The binder covers the exposed edge of a β-strand and the neighbouring helix on an aspartate kinase from a bioreactor metagenome. The sequence shown may be just one domain of the enzyme.

Target: MFAQGALRAAKFLVGKKSGLYNMKNVVTEHDAASRLFSLENQAAVIIRSFAKEDAFASRVFDVIAEHGVFVDMIACSEPDEQSLSIGFSLNESELSEALNAINELTRNGYGCDIRTRSDLTKLTLEGTGMALQHGVASQLFSTLRKENIHIWLITTSETRIEFCVESVHALRAADAIRQQFHIG

Starting binder: SDISVIFLNFKGNNYTIILDEDTGDFVVLLGDKEITAQQAYEKVKEDFEKFPKAFRELLERVLELEAQ

Folding the sequences together gives this model.
């Protein structure tokens, strides 16, 4: 029934005007998240260029690819007007080769500051309404905050939130998330 | 592991500093040659303030560790 969800939402919204619903019912009615996956043996890499250059990010990923390294969870930002920050994750077994590639890139110019963290597990929270559901990311952060579990990287798309936690905390994080989001 | 890395070309010299934040182990390279933190400092000291802040801070940290 393609319209079943819309009908349920309409009935729920009518109750809103009369005060018949609560936040628990709204989350349950939206069916925002349905699956949780984990991928062990991950590392995070955070790169800051010493000077902002338009092509720096593309050049970094070009040399990483030329070295046969697969990267994931890509993010770029400008922490200030003078620099560019690049973050990504990868299997920790490829971390040394990724650093070799970046080193070769920077030898003929100014360089970069890199911070890496290994012993991470990537968790993927997946659902059909992830990007359309207000509050799913907030509930995720709240759940992990209550467990005192740090998030190293996070990316979102229309159907998933992916994030890295220290592997020693990964089972506890997964259990708390499954409980909060009512997953298997 | 929690690792800090600098790759920097300054006036034609390629500097590499790698520090394992958890263990305090480090390596310093000039080009492809491993050198001591003190040797790196002697190389850069007359231009030290022209180096990026991140480079200066990481070199000072490994100098302190080497002296222990």

The target's strand runs from C112 to R117, and the helix presents L99, I102, N103, T106 and R107. Loops add F50, S118 and D119. The binder lays its first strand along the target's, backbone to backbone, as if extending the sheet.

All the structures and binding outcomes here come from computation, and none has been measured. Each design is compared with the parent sequence, meaning the best one so far, and every swap is in the binder.

## Design 1: F7S/N14A

F7S/N14A is predicted to diminish binding sharply. In the parent, F7 on the first strand lies against target L99, I102, N103, T106 and I114, while its backbone pairs with C112. N14, on the second strand, rests against target R107. The variant cannot be placed reliably on the target. Serine is far too small and polar to fill in for a phenyl ring between helix and strand, so F7S is the likelier cause, though the swaps are not tested apart. The starting binder remains the parent.

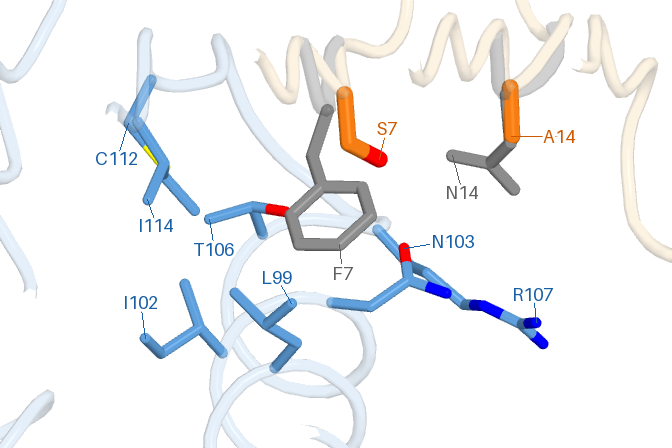
F7S/N14A laid onto the parent's pose near target L99, I102, N103, T106, R107, C112 and I114, with old side chains gray, new ones orange and target residues blue. Throughout, dashed lines are the polar contacts of just the one model drawn; the text follows the consensus of the predictions, so the two can differ.

## Design 2: S1R/N9S

This design, S1R/N9S, ranks higher. At the N-terminus, R1 keeps the backbone hydrogen bonds that serine made with target S118, but not the one to D119. At position 9, on the first strand, asparagine only grazed target T106, R107 and Y110, and the smaller serine grazes T106 and Y110. These contacts do not explain the gain, and neither swap can claim it alone. Both are carried forward.

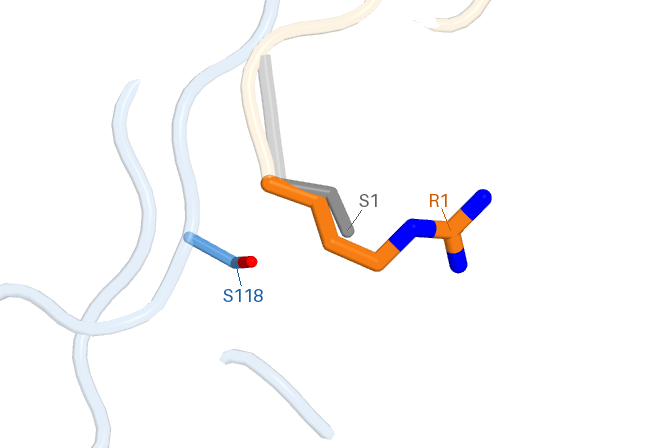
S1R beside target S118.

## Design 3: R61E

R61E is predicted to be harmless, with no real gain either. Position 61 is on the binder's second helix, and neither arginine nor glutamate makes lasting contact with the target. That probably explains why even a charge reversal goes unnoticed. The parent keeps R61.

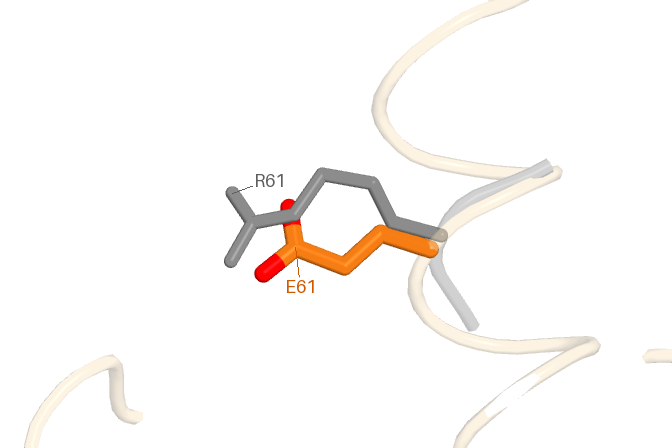
R61E, with no target residue close enough to be drawn.

## Design 4: D2Y/Q39E

With D2Y/Q39E, the design ranks far lower. D2, at the start of the first strand, forms salt bridges with target R115 and R117 in the parent, while Q39 on the first helix does not engage the target. The variant has no dependable bound structure. A bulky tyrosine may fit poorly beside the arginines, or the new charge at 39 may unsettle the binder, and this pair cannot tell us which. Both swaps are dropped.

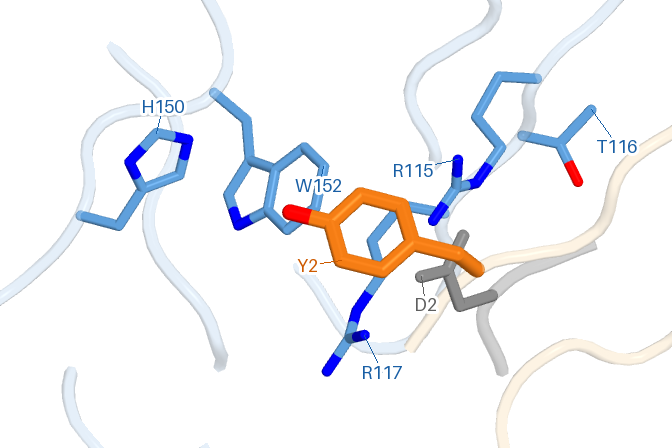
D2Y laid onto the parent's pose, with target R115, T116, R117, H150 and W152.

## Design 5: I6L/P52V

The pair I6L/P52V is predicted to be very harmful. In the parent, I6 on the first strand leans on target F50 and D113, and P52, in the loop before the second helix, meets F50 as well. No convincing complex emerges for the variant. Both swaps keep a nonpolar side chain, so I suspect shape: leucine lacks the β-branching that suits a strand, and valine lacks the ring that restrains the loop. Either could be responsible, and neither is kept.

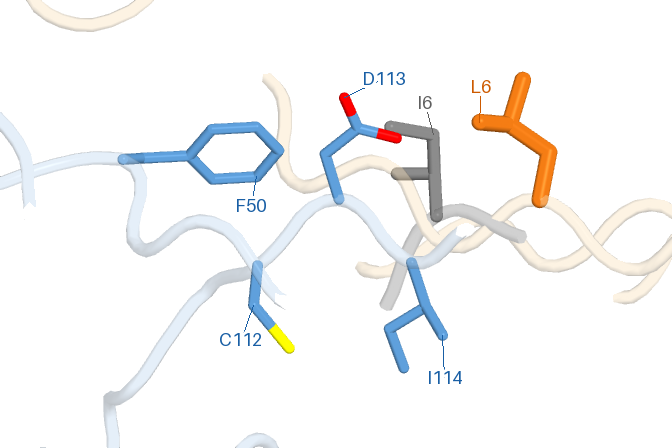
I6L laid onto the parent's pose, with target F50, C112, D113 and I114.

## Design 6: S4R

S4R is predicted to boost binding. Serine at this first-strand position only brushed target I114 and R115. Arginine is long enough to lie against target D113 and form a salt bridge with it. Binder V5 loses its packing against target I114, and binder E21 its packing against R115, but the new charge pair across the strands appears to outweigh that. As a lone swap, S4R earns the credit, and it joins the parent sequence.

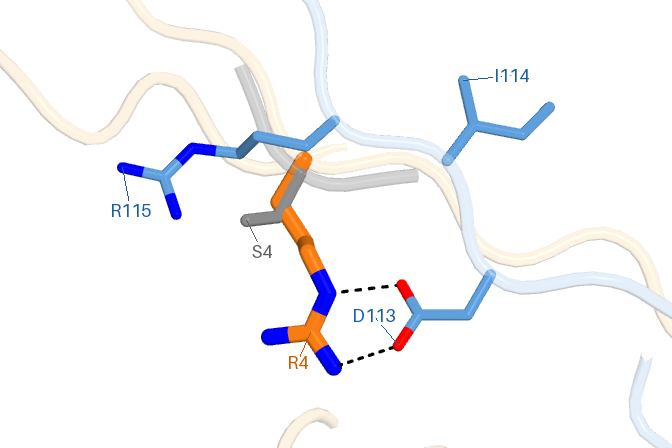
S4R with target D113, I114 and R115.

## Design 7: D22E/P52L

D22E/P52L ranks far below the parent. D22 is a loop residue that only skims target R117, whereas P52 sits against target F50. The variant's position on the target is uncertain, so its contacts cannot be read. Lengthening a peripheral acid seems the milder change, and this is another heavy loss that involves replacing P52, which points toward the proline without isolating it. The parent is unchanged.

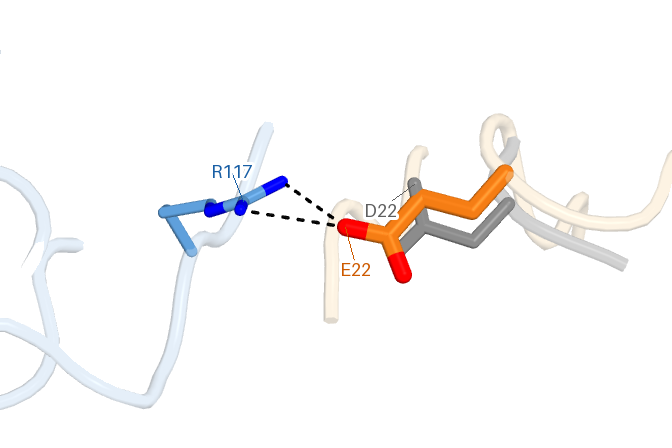
D22E near target R117.

## Design 8: D2P

D2P ranks level with the parent. Proline gives up the salt bridges to target R115 and R117 but still rests against R117. Binder I3 gains a backbone hydrogen bond to target T116, while binder R4 loses its packing against D113 and comes near the like charge of R115. The acid at position 2 thus looks dispensable, and lost salt bridges alone are unlikely to explain design 4. With nothing gained, D2 stays.

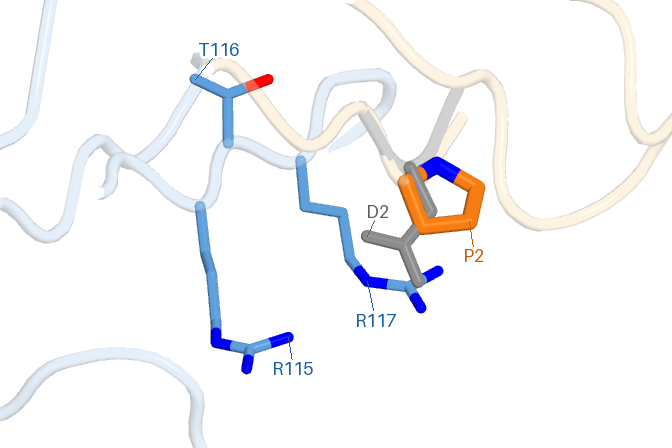
D2P with target R115, T116 and R117.

## Design 9: N14H/F51L

Together, N14H/F51L are predicted to be helpful. N14 makes only glancing contact with target R107 in this parent. Histidine, with a ring that can both stack and hydrogen-bond, lies against R107 and bonds to target T106. Nearby, binder S9 now hydrogen-bonds to the backbone of T106 and R107, and farther along, binder I3 gains a backbone bond to target T116.

Loop position 51 stays off the target as either phenylalanine or leucine. A better fit against the target helix is the natural reading, but F51L could contribute through the binder's own structure. Both swaps enter the parent sequence.

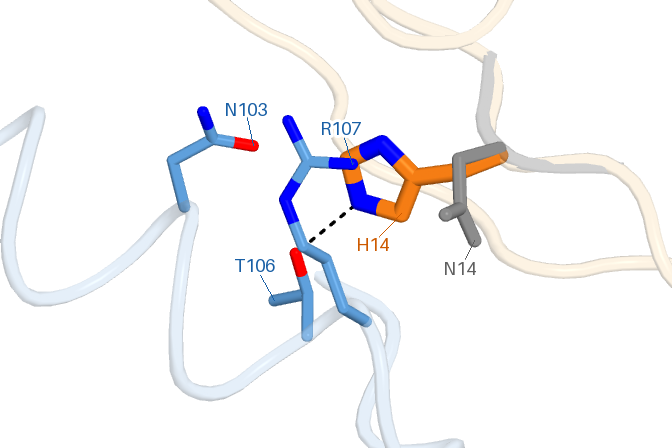
N14H with target N103, T106 and R107.

## Design 10: D2S/P52M

Predicted binding is greatly diminished by D2S/P52M. S2 hydrogen-bonds to target R117 in place of aspartate's packing there and its salt bridge with R115, and binder R4 approaches the positive R115. Binder H14 shifts its hydrogen bond from target T106 to N103.

The more telling change is around target F50. M52 fails to keep the proline's contact with it, and binder A54 comes away from both F50 and D113. Since position 2 has already tolerated losing its charge, I infer that P52M disturbs the loop and the start of the second helix. Neither swap is retained.

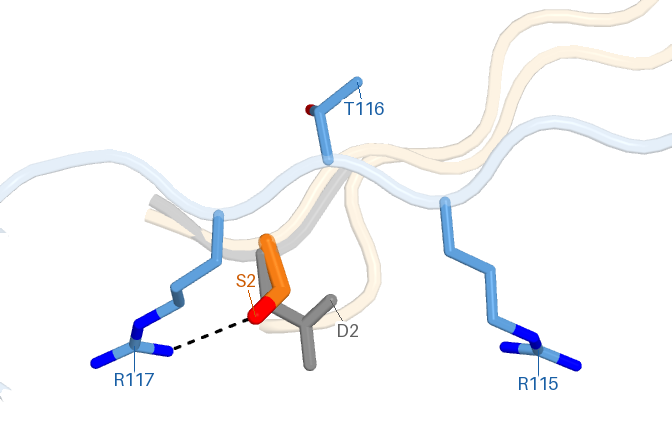
D2S with target R115, T116 and R117.

## Design 11: P52W

On its own, P52W is predicted to be severely harmful. The proline's contact with target F50 gives way to a model with no trustworthy binding mode. This isolates position 52, and every design that replaces it, whether with valine, leucine, methionine or tryptophan, ranks far lower. Hydrophobicity is evidently not enough. Proline's compact ring and constrained backbone probably shape the loop to fit against F50. P52 stays.

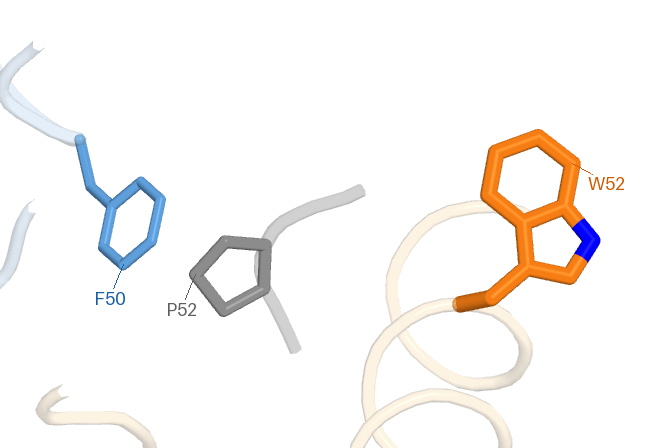
P52W laid onto the parent's pose beside target F50.

## Design 12: R1K

R1K leaves predicted binding about where it was. In this parent, R1 makes backbone hydrogen bonds with target S118 and D119, and K1 makes the same ones. Bonds that use the main chain should care little which basic side chain is attached. The parent keeps its arginine.

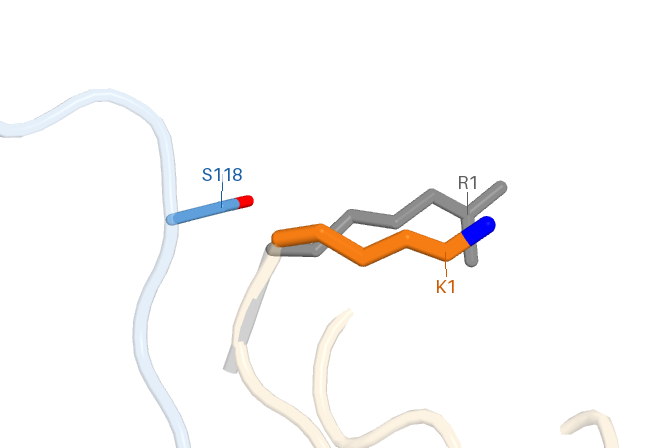
R1K beside target S118.

## Design 13: D2Q

The swap D2Q ranks neither higher nor lower to any real degree. Glutamine still lies against target R117, but the salt bridge with R115 goes, and binder R4 again sits close to that positive charge. Like the proline, it suggests that this salt bridge adds little, perhaps because water competes for charges near the end of the strand. D2 remains in the parent.

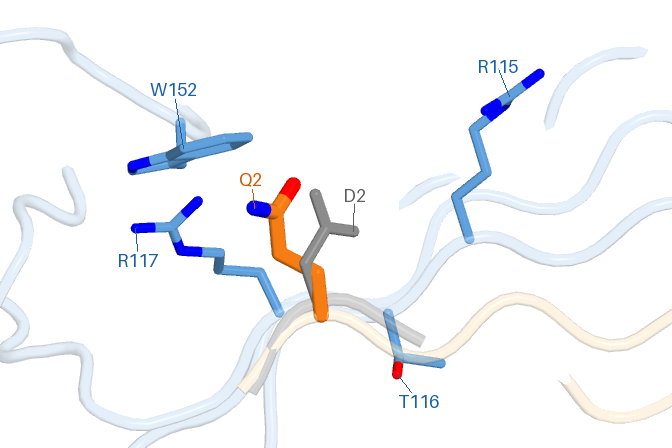
D2Q with target R115, T116, R117 and W152.

## Design 14: S9E/A54L

S9E/A54L ranks lower. The parent's S9 hydrogen-bonds to the backbone of target T106 and R107, whereas E9 merely brushes those residues and G109. Binder H14 moves its hydrogen bond from T106 to N103, and binder I3 loses a backbone bond to target T116. On the second helix, L54 touches target F50 and D113 just as alanine did.

Serine can donate a hydrogen bond to the carbonyls at the end of a helix, and a charged glutamate cannot. That makes S9E the more plausible cause, although leucine's bulk may also count. Both are discarded.

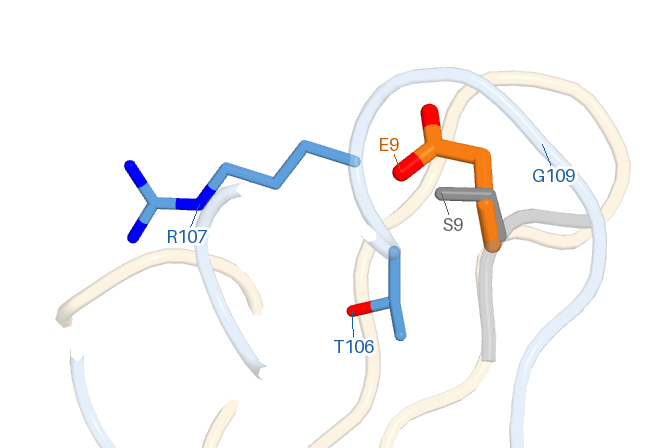
S9E with target T106, R107 and G109.

## Design 15: A54E

A54E is predicted to be harmless but no help. Glutamate keeps alanine's contacts with target F50 and D113, despite bringing an acid next to an acid. Elsewhere, binder D2 loses its salt bridge to target R115, and binder R4 draws near R115. Position 54 appears to have room for a longer side chain, which fits with S9E being the problem in design 14, though it does not clear leucine. The parent retains A54.

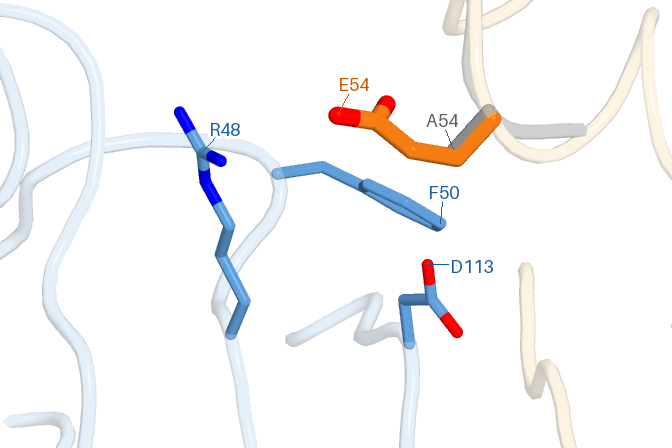
A54E with target R48, F50 and D113.

## Design 16: V5L/I6P

V5L/I6P is predicted to diminish binding drastically. In the parent, the backbone of V5 pairs with target I114, and I6 lies against target F50 and D113. The variant finds no credible placement on the target. Proline in mid-strand lacks an amide hydrogen and distorts the sheet, so it could well disrupt the pairing, though a share for V5L cannot be excluded. Neither swap is adopted.

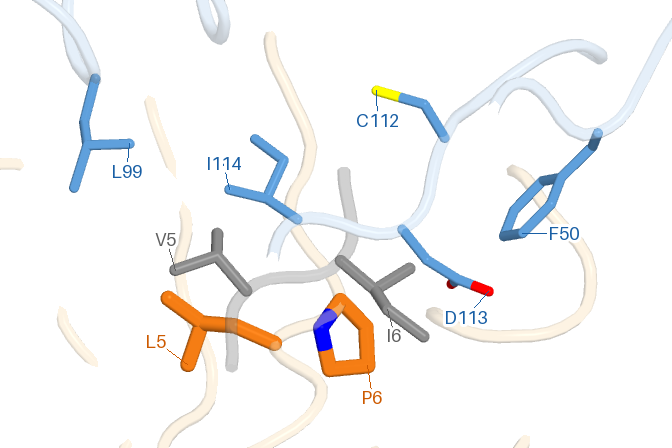
V5L/I6P laid onto the parent's pose, with target F50, L99, C112, D113 and I114.

## What this target wants

The best sequence overall is design 9, which carries S1R/S4R/N9S/N14H/F51L. It ranks far higher than the starting binder, and its interface is predicted with confidence.

Final binder: RDIRVIFLSFKGNHYTIILDEDTGDFVVLLGDKEITAQQAYEKVKEDFEKLPKAFRELLERVLELEAQ

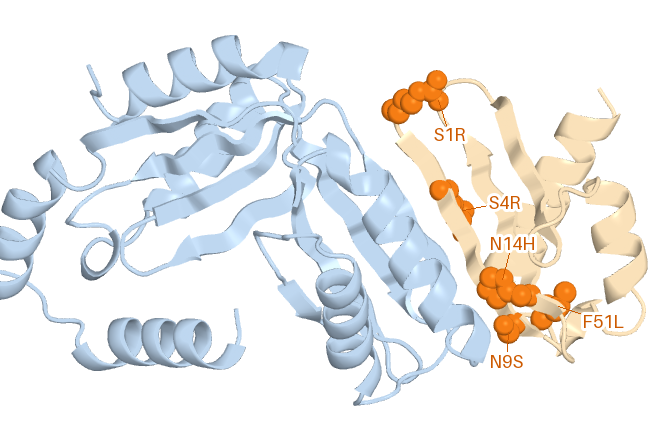
The whole final complex, with the target pale blue, the binder pale orange and the side chains that differ from the start as orange spheres.

The predictions favor a regular first strand in which binder residues 1, 3, 5 and 7 pair with the backbone of target S118, T116, I114 and C112. Along it, they favor a large hydrophobic group at 7 between the target's helix and strand, and an arginine at 4 to reach target D113. F7, V5 and I6 look worth keeping, though each was changed only alongside another swap.

Around target F50, the models place the binder's nonpolar I6, L8, P52 and A54, with proline at 52 the clearest requirement. At the target helix, the favored arrangement is polar: a small hydrogen-bond donor at 9 and histidine at 14 meet T106 and R107, while the untested binder D32 forms a salt bridge with R107.

There is predicted latitude for lysine at 1, proline or glutamine at 2, and glutamate at 54 or 61. The changes to avoid are replacing P52 and, on the less direct evidence of paired swaps, shrinking F7, putting proline in the middle of the first strand, or placing a bulky aromatic at 2 or an acid at 9.